The starting design was a 63-residue minibinder that sat against a largely helical surface of the regulatory protein RecX from a Saprospiraceae bacterium.

Target sequence: MYLSKENLILKLRHYCAYQDRCQSEVEQKLRKLGADEEMEGEVILHLLQEGFLNEERFAKSYARGKFRHLQWGRIKIRAGLQAKKVSEPLLKIAMMEIDENEYRQTLHQLLERDMEHYGDKSKVIQHLLAKGFEYELILESMKTM

Starting design: VKKKDDDDDDDDDKLFKRALKAKDDKEFRRELKKIRKKFGFTKEQYKELVNSFKKYRKLLKAQ

Folding the sequences together gives this model.
Amino acid sequence: MYLSKENLILKLRHYCAYQDRCQSEVEQKLRKLGADEEMEGEVILHLLQEGFLNEERFAKSYARGKFRHLQWGRIKIRAGLQAKKVSEPLLKIAMMEIDENEYRQTLHQLLERDMEHYGDKSKVIQHLLAKGFEYELILESMKTM
Amino acid sequence: VKKKDDDDDDDDDKLFKRALKAKDDKEFRRELKKIRKKFGFTKEQYKELVNSFKKYRKLLKAQ
Repeated sequence: MYLSKENLILKLRHYCAYQDRCQSEVEQKLRKLGADEEMEGEVILHLLQEGFLNEERFAKSYARGKFRHLQWGRIKIRAGLQAKKVSEPLLKIAMMEIDENEYRQTLHQLLERDMEHYGDKSKVIQHLLAKGFEYELILESMKTM
Repeated sequence: VKKKDDDDDDDDDKLFKRALKAKDDKEFRRELKKIRKKFGFTKEQYKELVNSFKKYRKLLKAQ
């Protein structure tokens, strides 16, 4: 065994301290380091007990981060959280971190920018759908231009 | 320093765009299946996505 439990815990503390991690990311990292299932469970339990790993904190930070920094719509944020195996109860909690008024304001700003850039309503709708914004909300926002 | 999660964002945009740009219903369903498989959408979430994309494609055909 190249890495002891203690060495794995140390490495994963740094991994989690650098940025919030979900459990699925920690599991993947541990498998890359050669941990078997029993060792994964022991290390994960330790990280949970110390507060280095916290699924709710991760989910909230993810939703806020993707919205504020990448300007993702809710459909795409939900998709990303599900791809990381975040539970449905925590997904609902995380999505509440996105203020409805801020969300609509961001969508409207993106709409105006994209109309200036593309000059074509169909291309703007396509781009915003690809960023994960809801079709009905895009149309509603266009009516208020 | 972990960058891998941020790198995946570009591929997700391409998947959504492929479904939106599908030329017929067969291609559309095929691309939607890829999206559902990658993200593990619930039935309700998938239905919402499909409904939104269908409305957009209907808009294109009306042009």

Binder helix 1 laid Phe16, Lys17 and Leu20 against target Ala130, while its Asp13 formed a salt bridge with target Lys76. From helix 3, binder Tyr56 rested on target Ile125, Gln126, Leu129 and Tyr135. The binder's loop residues Phe39 and Phe41 covered target Ala79, and its acidic N-terminal stretch reached target Lys66 and Trp72. All structures and outcomes described here came from computation, not measurement.

## Trial 1: p.Phe39Met

The mutation p.Phe39Met was predicted to be damaging. Binder Phe39 had lain against target Ala79 and Ala83, and the variant could not be placed reliably. The aromatic ring may have suited these small side chains better than methionine did. The starting design remained the current lead.

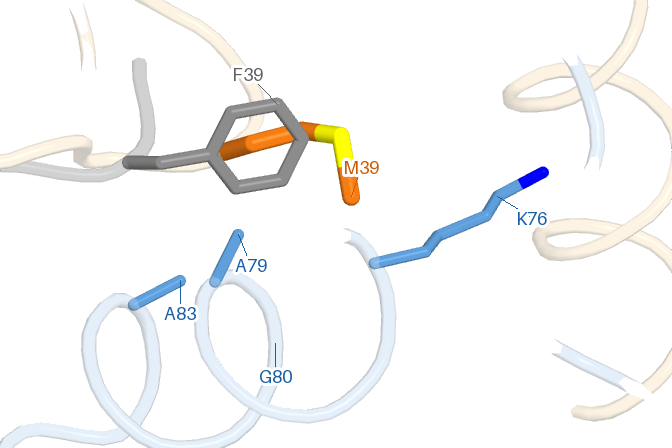
Binder p.Phe39Met near target Ala79 and Ala83, with the old side chain gray, the new one orange and target residues blue. Each close-up shows one of several predicted models, with close polar atoms joined by dashes; the text goes by what most predictions agree on, which may be fewer bonds.

## Trial 2: p.Gln45Asp

In helix 3, p.Gln45Asp came out ahead in the prediction and was carried forward. Aspartate kept the hydrogen bond to target Gln82 and added a salt bridge to target Arg78. That charge pairing, unavailable to neutral glutamine, probably explained the gain.

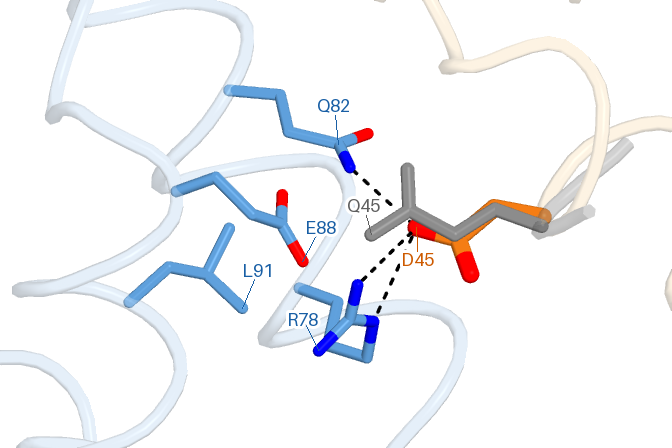
Binder p.Gln45Asp beside target Arg78 and Gln82.

## Trial 3: p.Asp13Trp and p.Phe39Ser

Together, p.Asp13Trp and p.Phe39Ser underperformed the current lead in silico. Binder Trp13 spread over target Ile75, Lys76, Ala79, Ala130 and Gly132 but gave up the salt bridge to Lys76. Binder Ser39 lost hold of target Ala79, and binder Phe16 came away from target Ala130. The new packing apparently did not offset these losses, though neither mutation could be singled out.

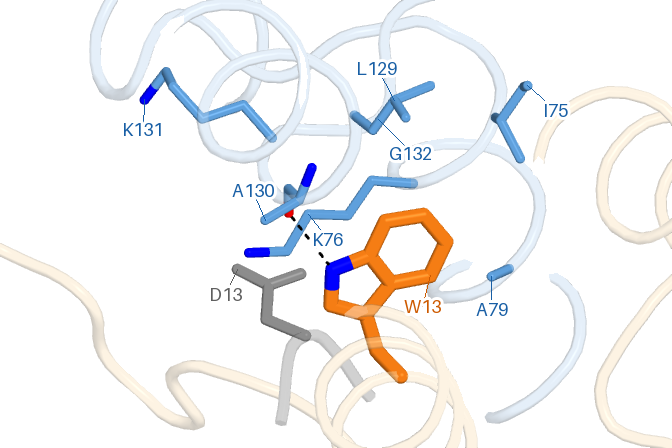
Binder p.Asp13Trp among target Ile75, Lys76 and Ala130, with the old binder laid onto the new pose.

## Trial 4: p.Asp13Trp and p.Lys55Val

Pairing p.Asp13Trp with p.Lys55Val was computed to be strongly unfavorable, and no trustworthy pose emerged. Binder Asp13 had paired with target Lys76, and binder Lys55 with target Glu136 while also leaning on Tyr135. Removing charge pairs from both helices plausibly cost too much.

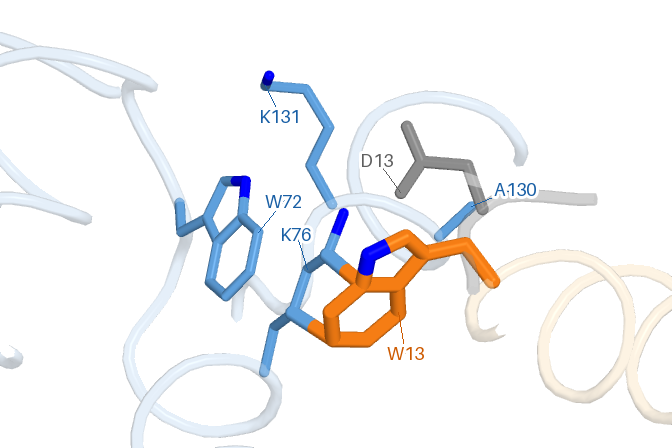
Binder p.Asp13Trp with target Trp72, Lys76, Ala130 and Lys131.

## Trial 5: p.Phe39Gln

The mutation p.Phe39Gln was predicted to be neutral and was not kept. Like phenylalanine, glutamine lay against target Ala79, and its backbone also hydrogen-bonded to that of target Ala83. An aromatic ring therefore seemed dispensable here.

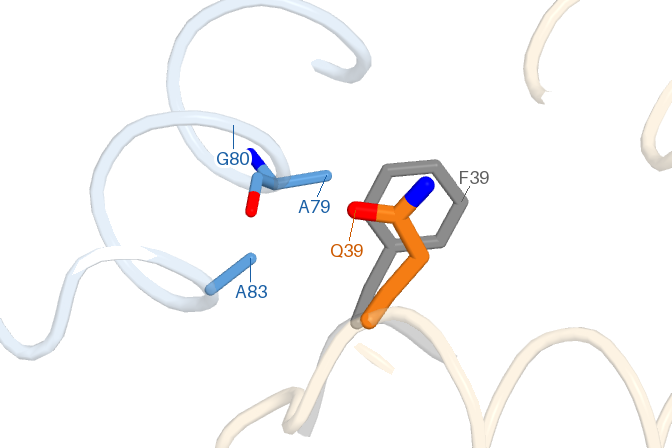
Binder p.Phe39Gln beside target Ala79, Gly80 and Ala83.

## Trial 6: p.Ser52Trp

With p.Ser52Trp, the design came out far behind in the prediction. Binder Ser52 had only grazed target Leu129 and Tyr135, and the variant had no dependable placement. The space was probably too tight for an indole ring.

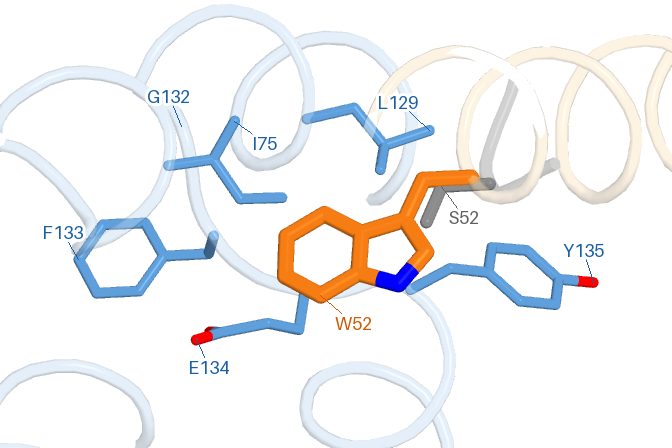
Binder p.Ser52Trp near target Leu129 and Tyr135, with the variant laid onto the earlier design's pose.

## Trial 7: p.Phe16Trp

In helix 1, p.Phe16Trp was predicted to be highly advantageous and entered the current lead. Phenylalanine had packed only against target Ala130, whereas tryptophan also reached Ile75 and Lys76. The larger ring likely buried more nonpolar surface by spanning both target helices. Nearby, binder Asp13 gained a salt bridge to target Lys131, and binder Phe39 met target Lys76.

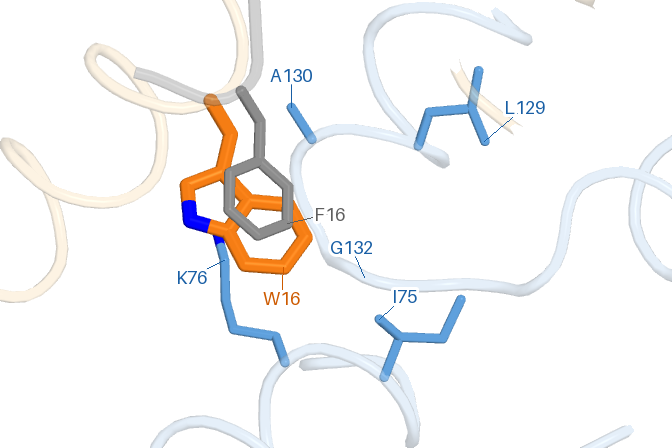
Binder p.Phe16Trp among target Ile75, Lys76 and Ala130.

## Trial 8: p.Asp13Asn and p.Trp16Phe

Combining p.Asp13Asn with the reversion p.Trp16Phe was predicted to be severely deleterious. Binder Phe16 retained target Ala130 but lost Ile75 and Lys76. Binder Asn13 traded salt bridges with target Lys76 and Lys131 for a hydrogen bond to Lys76. Given trial 7, the reversion probably accounted for much of the drop.

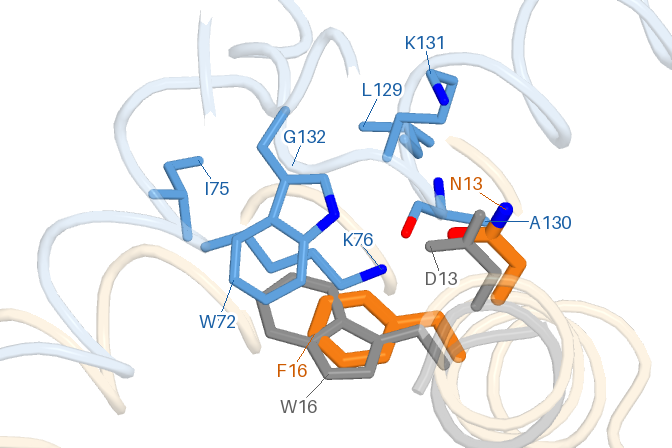
Binder p.Trp16Phe and p.Asp13Asn with target Ile75, Lys76, Ala130 and Lys131.

## Trial 9: p.Glu48Tyr and p.Ser52Ala

The pair p.Glu48Tyr and p.Ser52Ala underperformed by a wide margin in silico. Binder Glu48 had rested on target Ile75, and binder Ser52 had brushed target Leu129 and Tyr135. Tyrosine may have crowded the interface, but the variant's position was too uncertain for contacts to explain the result.

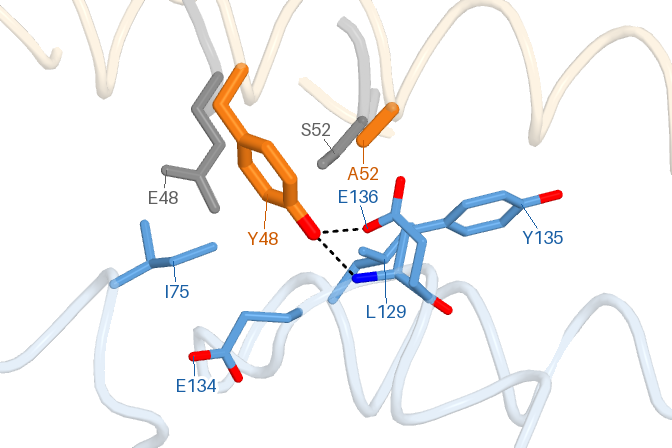
Binder p.Glu48Tyr and p.Ser52Ala near target Ile75, Leu129 and Tyr135.

## Trial 10: p.Leu59Met

The mutation p.Leu59Met came out level in the prediction and was set aside. Leucine had skimmed target Ile125 and Tyr135, while the longer, more flexible methionine settled against Ser122 and Ile125. Closer packing at this spot on binder helix 3 apparently added little.

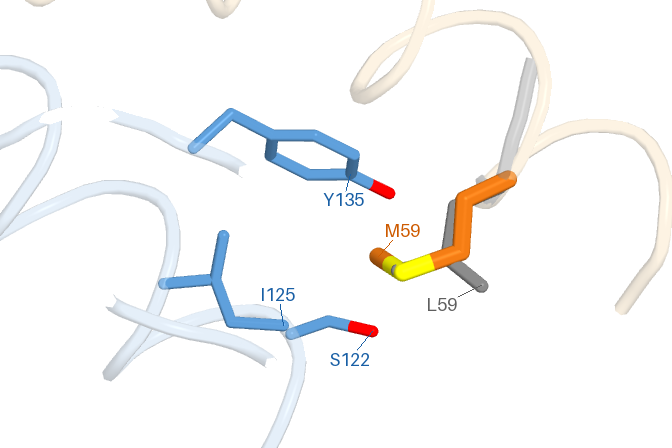
Binder p.Leu59Met beside target Ser122, Ile125 and Tyr135.

## Trial 11: p.Lys3Phe and p.Asp13Thr

Jointly, p.Lys3Phe and p.Asp13Thr were computed to be favorable, and both joined the current lead. Binder position 3 made no lasting target contact before or after. Binder Thr13 gave up aspartate's salt bridges, but hydrogen-bonded to target Lys76 and packed against Ala130 and Lys131. The binder's acidic loop also changed partners, releasing target Lys66 and engaging His117 and His127. Threonine's hydroxyl and methyl groups may have suited this partly polar site, although its contribution was not isolated.

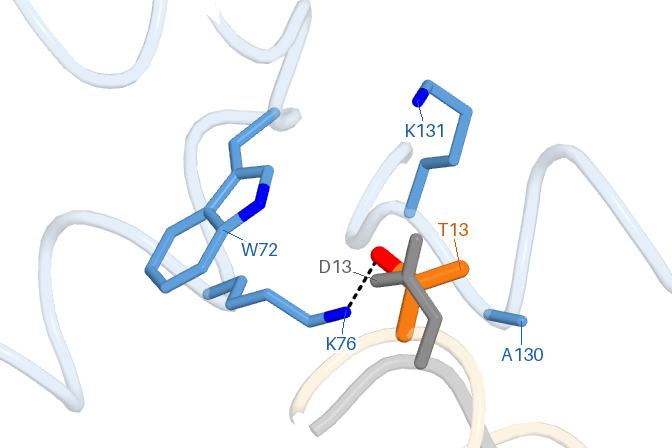
Binder p.Asp13Thr among target Lys76, Ala130 and Lys131.

## Trial 12: p.Lys4Asp

The charge reversal p.Lys4Asp was predicted to be neutral and was not adopted. Binder Lys4 had no stable partner on the target, and aspartate only just reached target His117, suggesting a peripheral loop position.

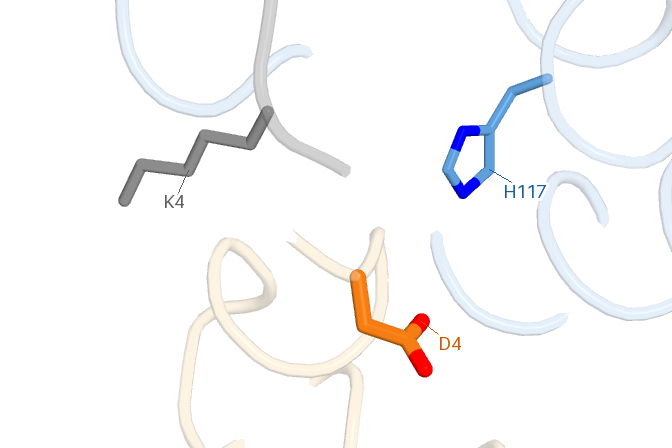
Binder p.Lys4Asp near target His117, with the old binder laid onto the new pose.

## Trial 13: p.Lys17Ala and p.Lys21Glu

The helix 1 mutations p.Lys17Ala and p.Lys21Glu were predicted to be tolerated, without displacing the current lead. Binder Ala17 lost most of lysine's packing against target His127 and Ala130, while binder Glu21 replaced packing against target Gln126 with a hydrogen bond. Either both effects were small or they cancelled.

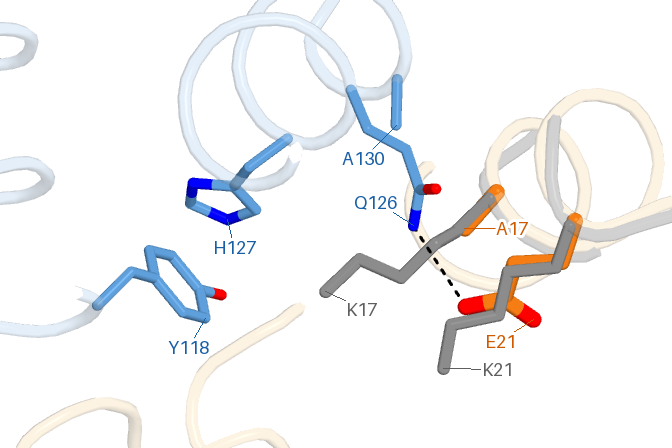
Binder p.Lys17Ala and p.Lys21Glu with target Gln126, His127 and Ala130.

## Trial 14: p.Ser52Ala and p.Tyr56Phe

A variant carrying p.Ser52Ala and p.Tyr56Phe roughly matched the current lead in silico and was not retained. Binder Phe56 lost the hydrogen bonds to target Ser122 and Gln126 but still packed against both, along with Ile125 and Leu129. Binder Ala52 made only glancing contact with target Tyr135. Its acceptance here pointed to p.Glu48Tyr as the likelier problem in trial 9.

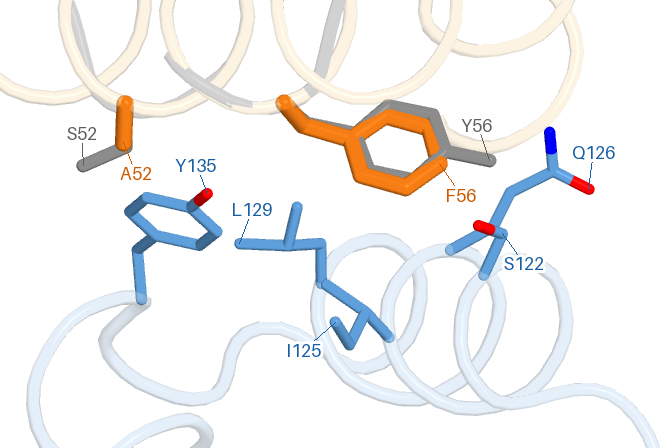
Binder p.Tyr56Phe and p.Ser52Ala near target Ser122, Gln126, Leu129 and Tyr135.

## Trial 15: p.Tyr56Phe and p.Leu59Met

Adding p.Tyr56Phe and p.Leu59Met together was computed to be neither favorable nor unfavorable, so the current lead stood. Binder Phe56 again kept the ring's packing without the hydrogen bonds, and binder Met59 leaned on target Ile125. As in trial 10, that closer contact brought no evident gain.

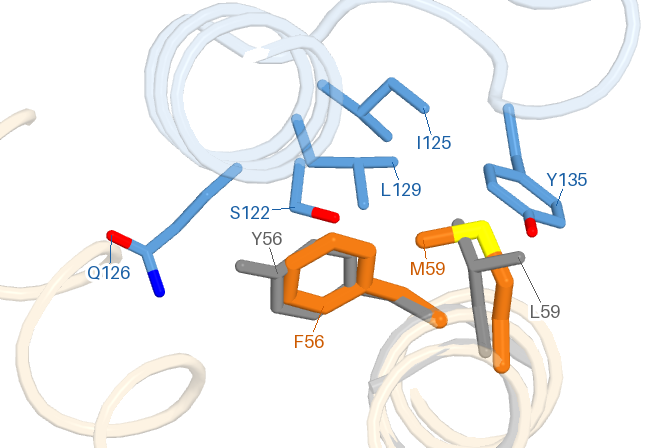
Binder p.Tyr56Phe and p.Leu59Met beside target Ser122, Ile125 and Gln126.

## Trial 16: p.Lys34Glu and p.Tyr56Phe

The combination of p.Lys34Glu and p.Tyr56Phe came out about even in the prediction and was not kept. Binder position 34, in helix 2, had no persistent target contact with either charge, and binder Phe56 packed as before. Binder Lys4 came close to the like-charged target Lys131 without an apparent net cost. Across these pairings, the ring at position 56 seemed to matter more than its hydroxyl.

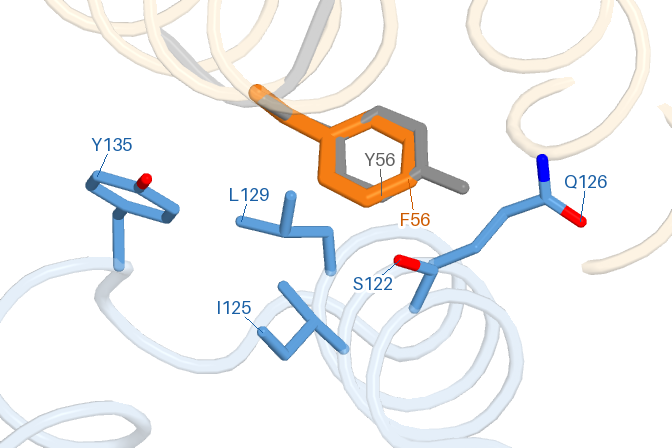
Binder p.Tyr56Phe among target Ser122, Ile125, Gln126 and Leu129.

## The resulting design

The best design overall came from trial 11 and carried p.Lys3Phe, p.Asp13Thr, p.Phe16Trp and p.Gln45Asp. It far outperformed the starting design in silico, with a confidently modelled interface.

Final design: VKFKDDDDDDDDTKLWKRALKAKDDKEFRRELKKIRKKFGFTKEDYKELVNSFKKYRKLLKAQ

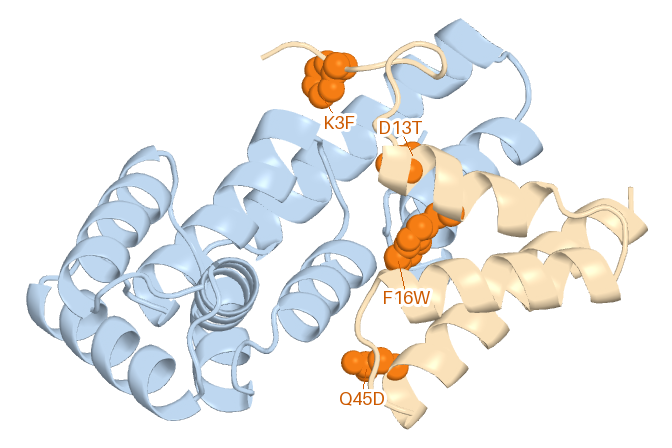
The whole final complex, with the target pale blue, the binder pale orange and side chains that differ from the start as orange spheres.

## What the predictions favored

The clearest preferences were tryptophan at binder position 16, spanning target Ile75, Lys76 and Ala130, and aspartate at binder position 45, facing target Arg78 and Gln82. Binder position 13 appeared to suit a small polar residue able to engage target Lys76, although it was never changed alone. At binder position 56, either tyrosine or phenylalanine served to cover target Ile125 and Leu129. The final interface also retained binder Leu20 against target Leu129 and Ala130, and binder Lys55 paired with target Glu136. Binder position 39 accepted phenylalanine or glutamine over target Ala79.

The predictions disfavored methionine at binder position 39 and, strongly, tryptophan at 52, where serine or alanine fitted. Tryptophan at 13, serine at 39, tyrosine at 48 and valine at 55 also looked best avoided, though each was seen only alongside another mutation. Charge changes at binder positions 4, 17, 21 and 34, and closer packing at 59, made little difference to predicted binding in the variants tried.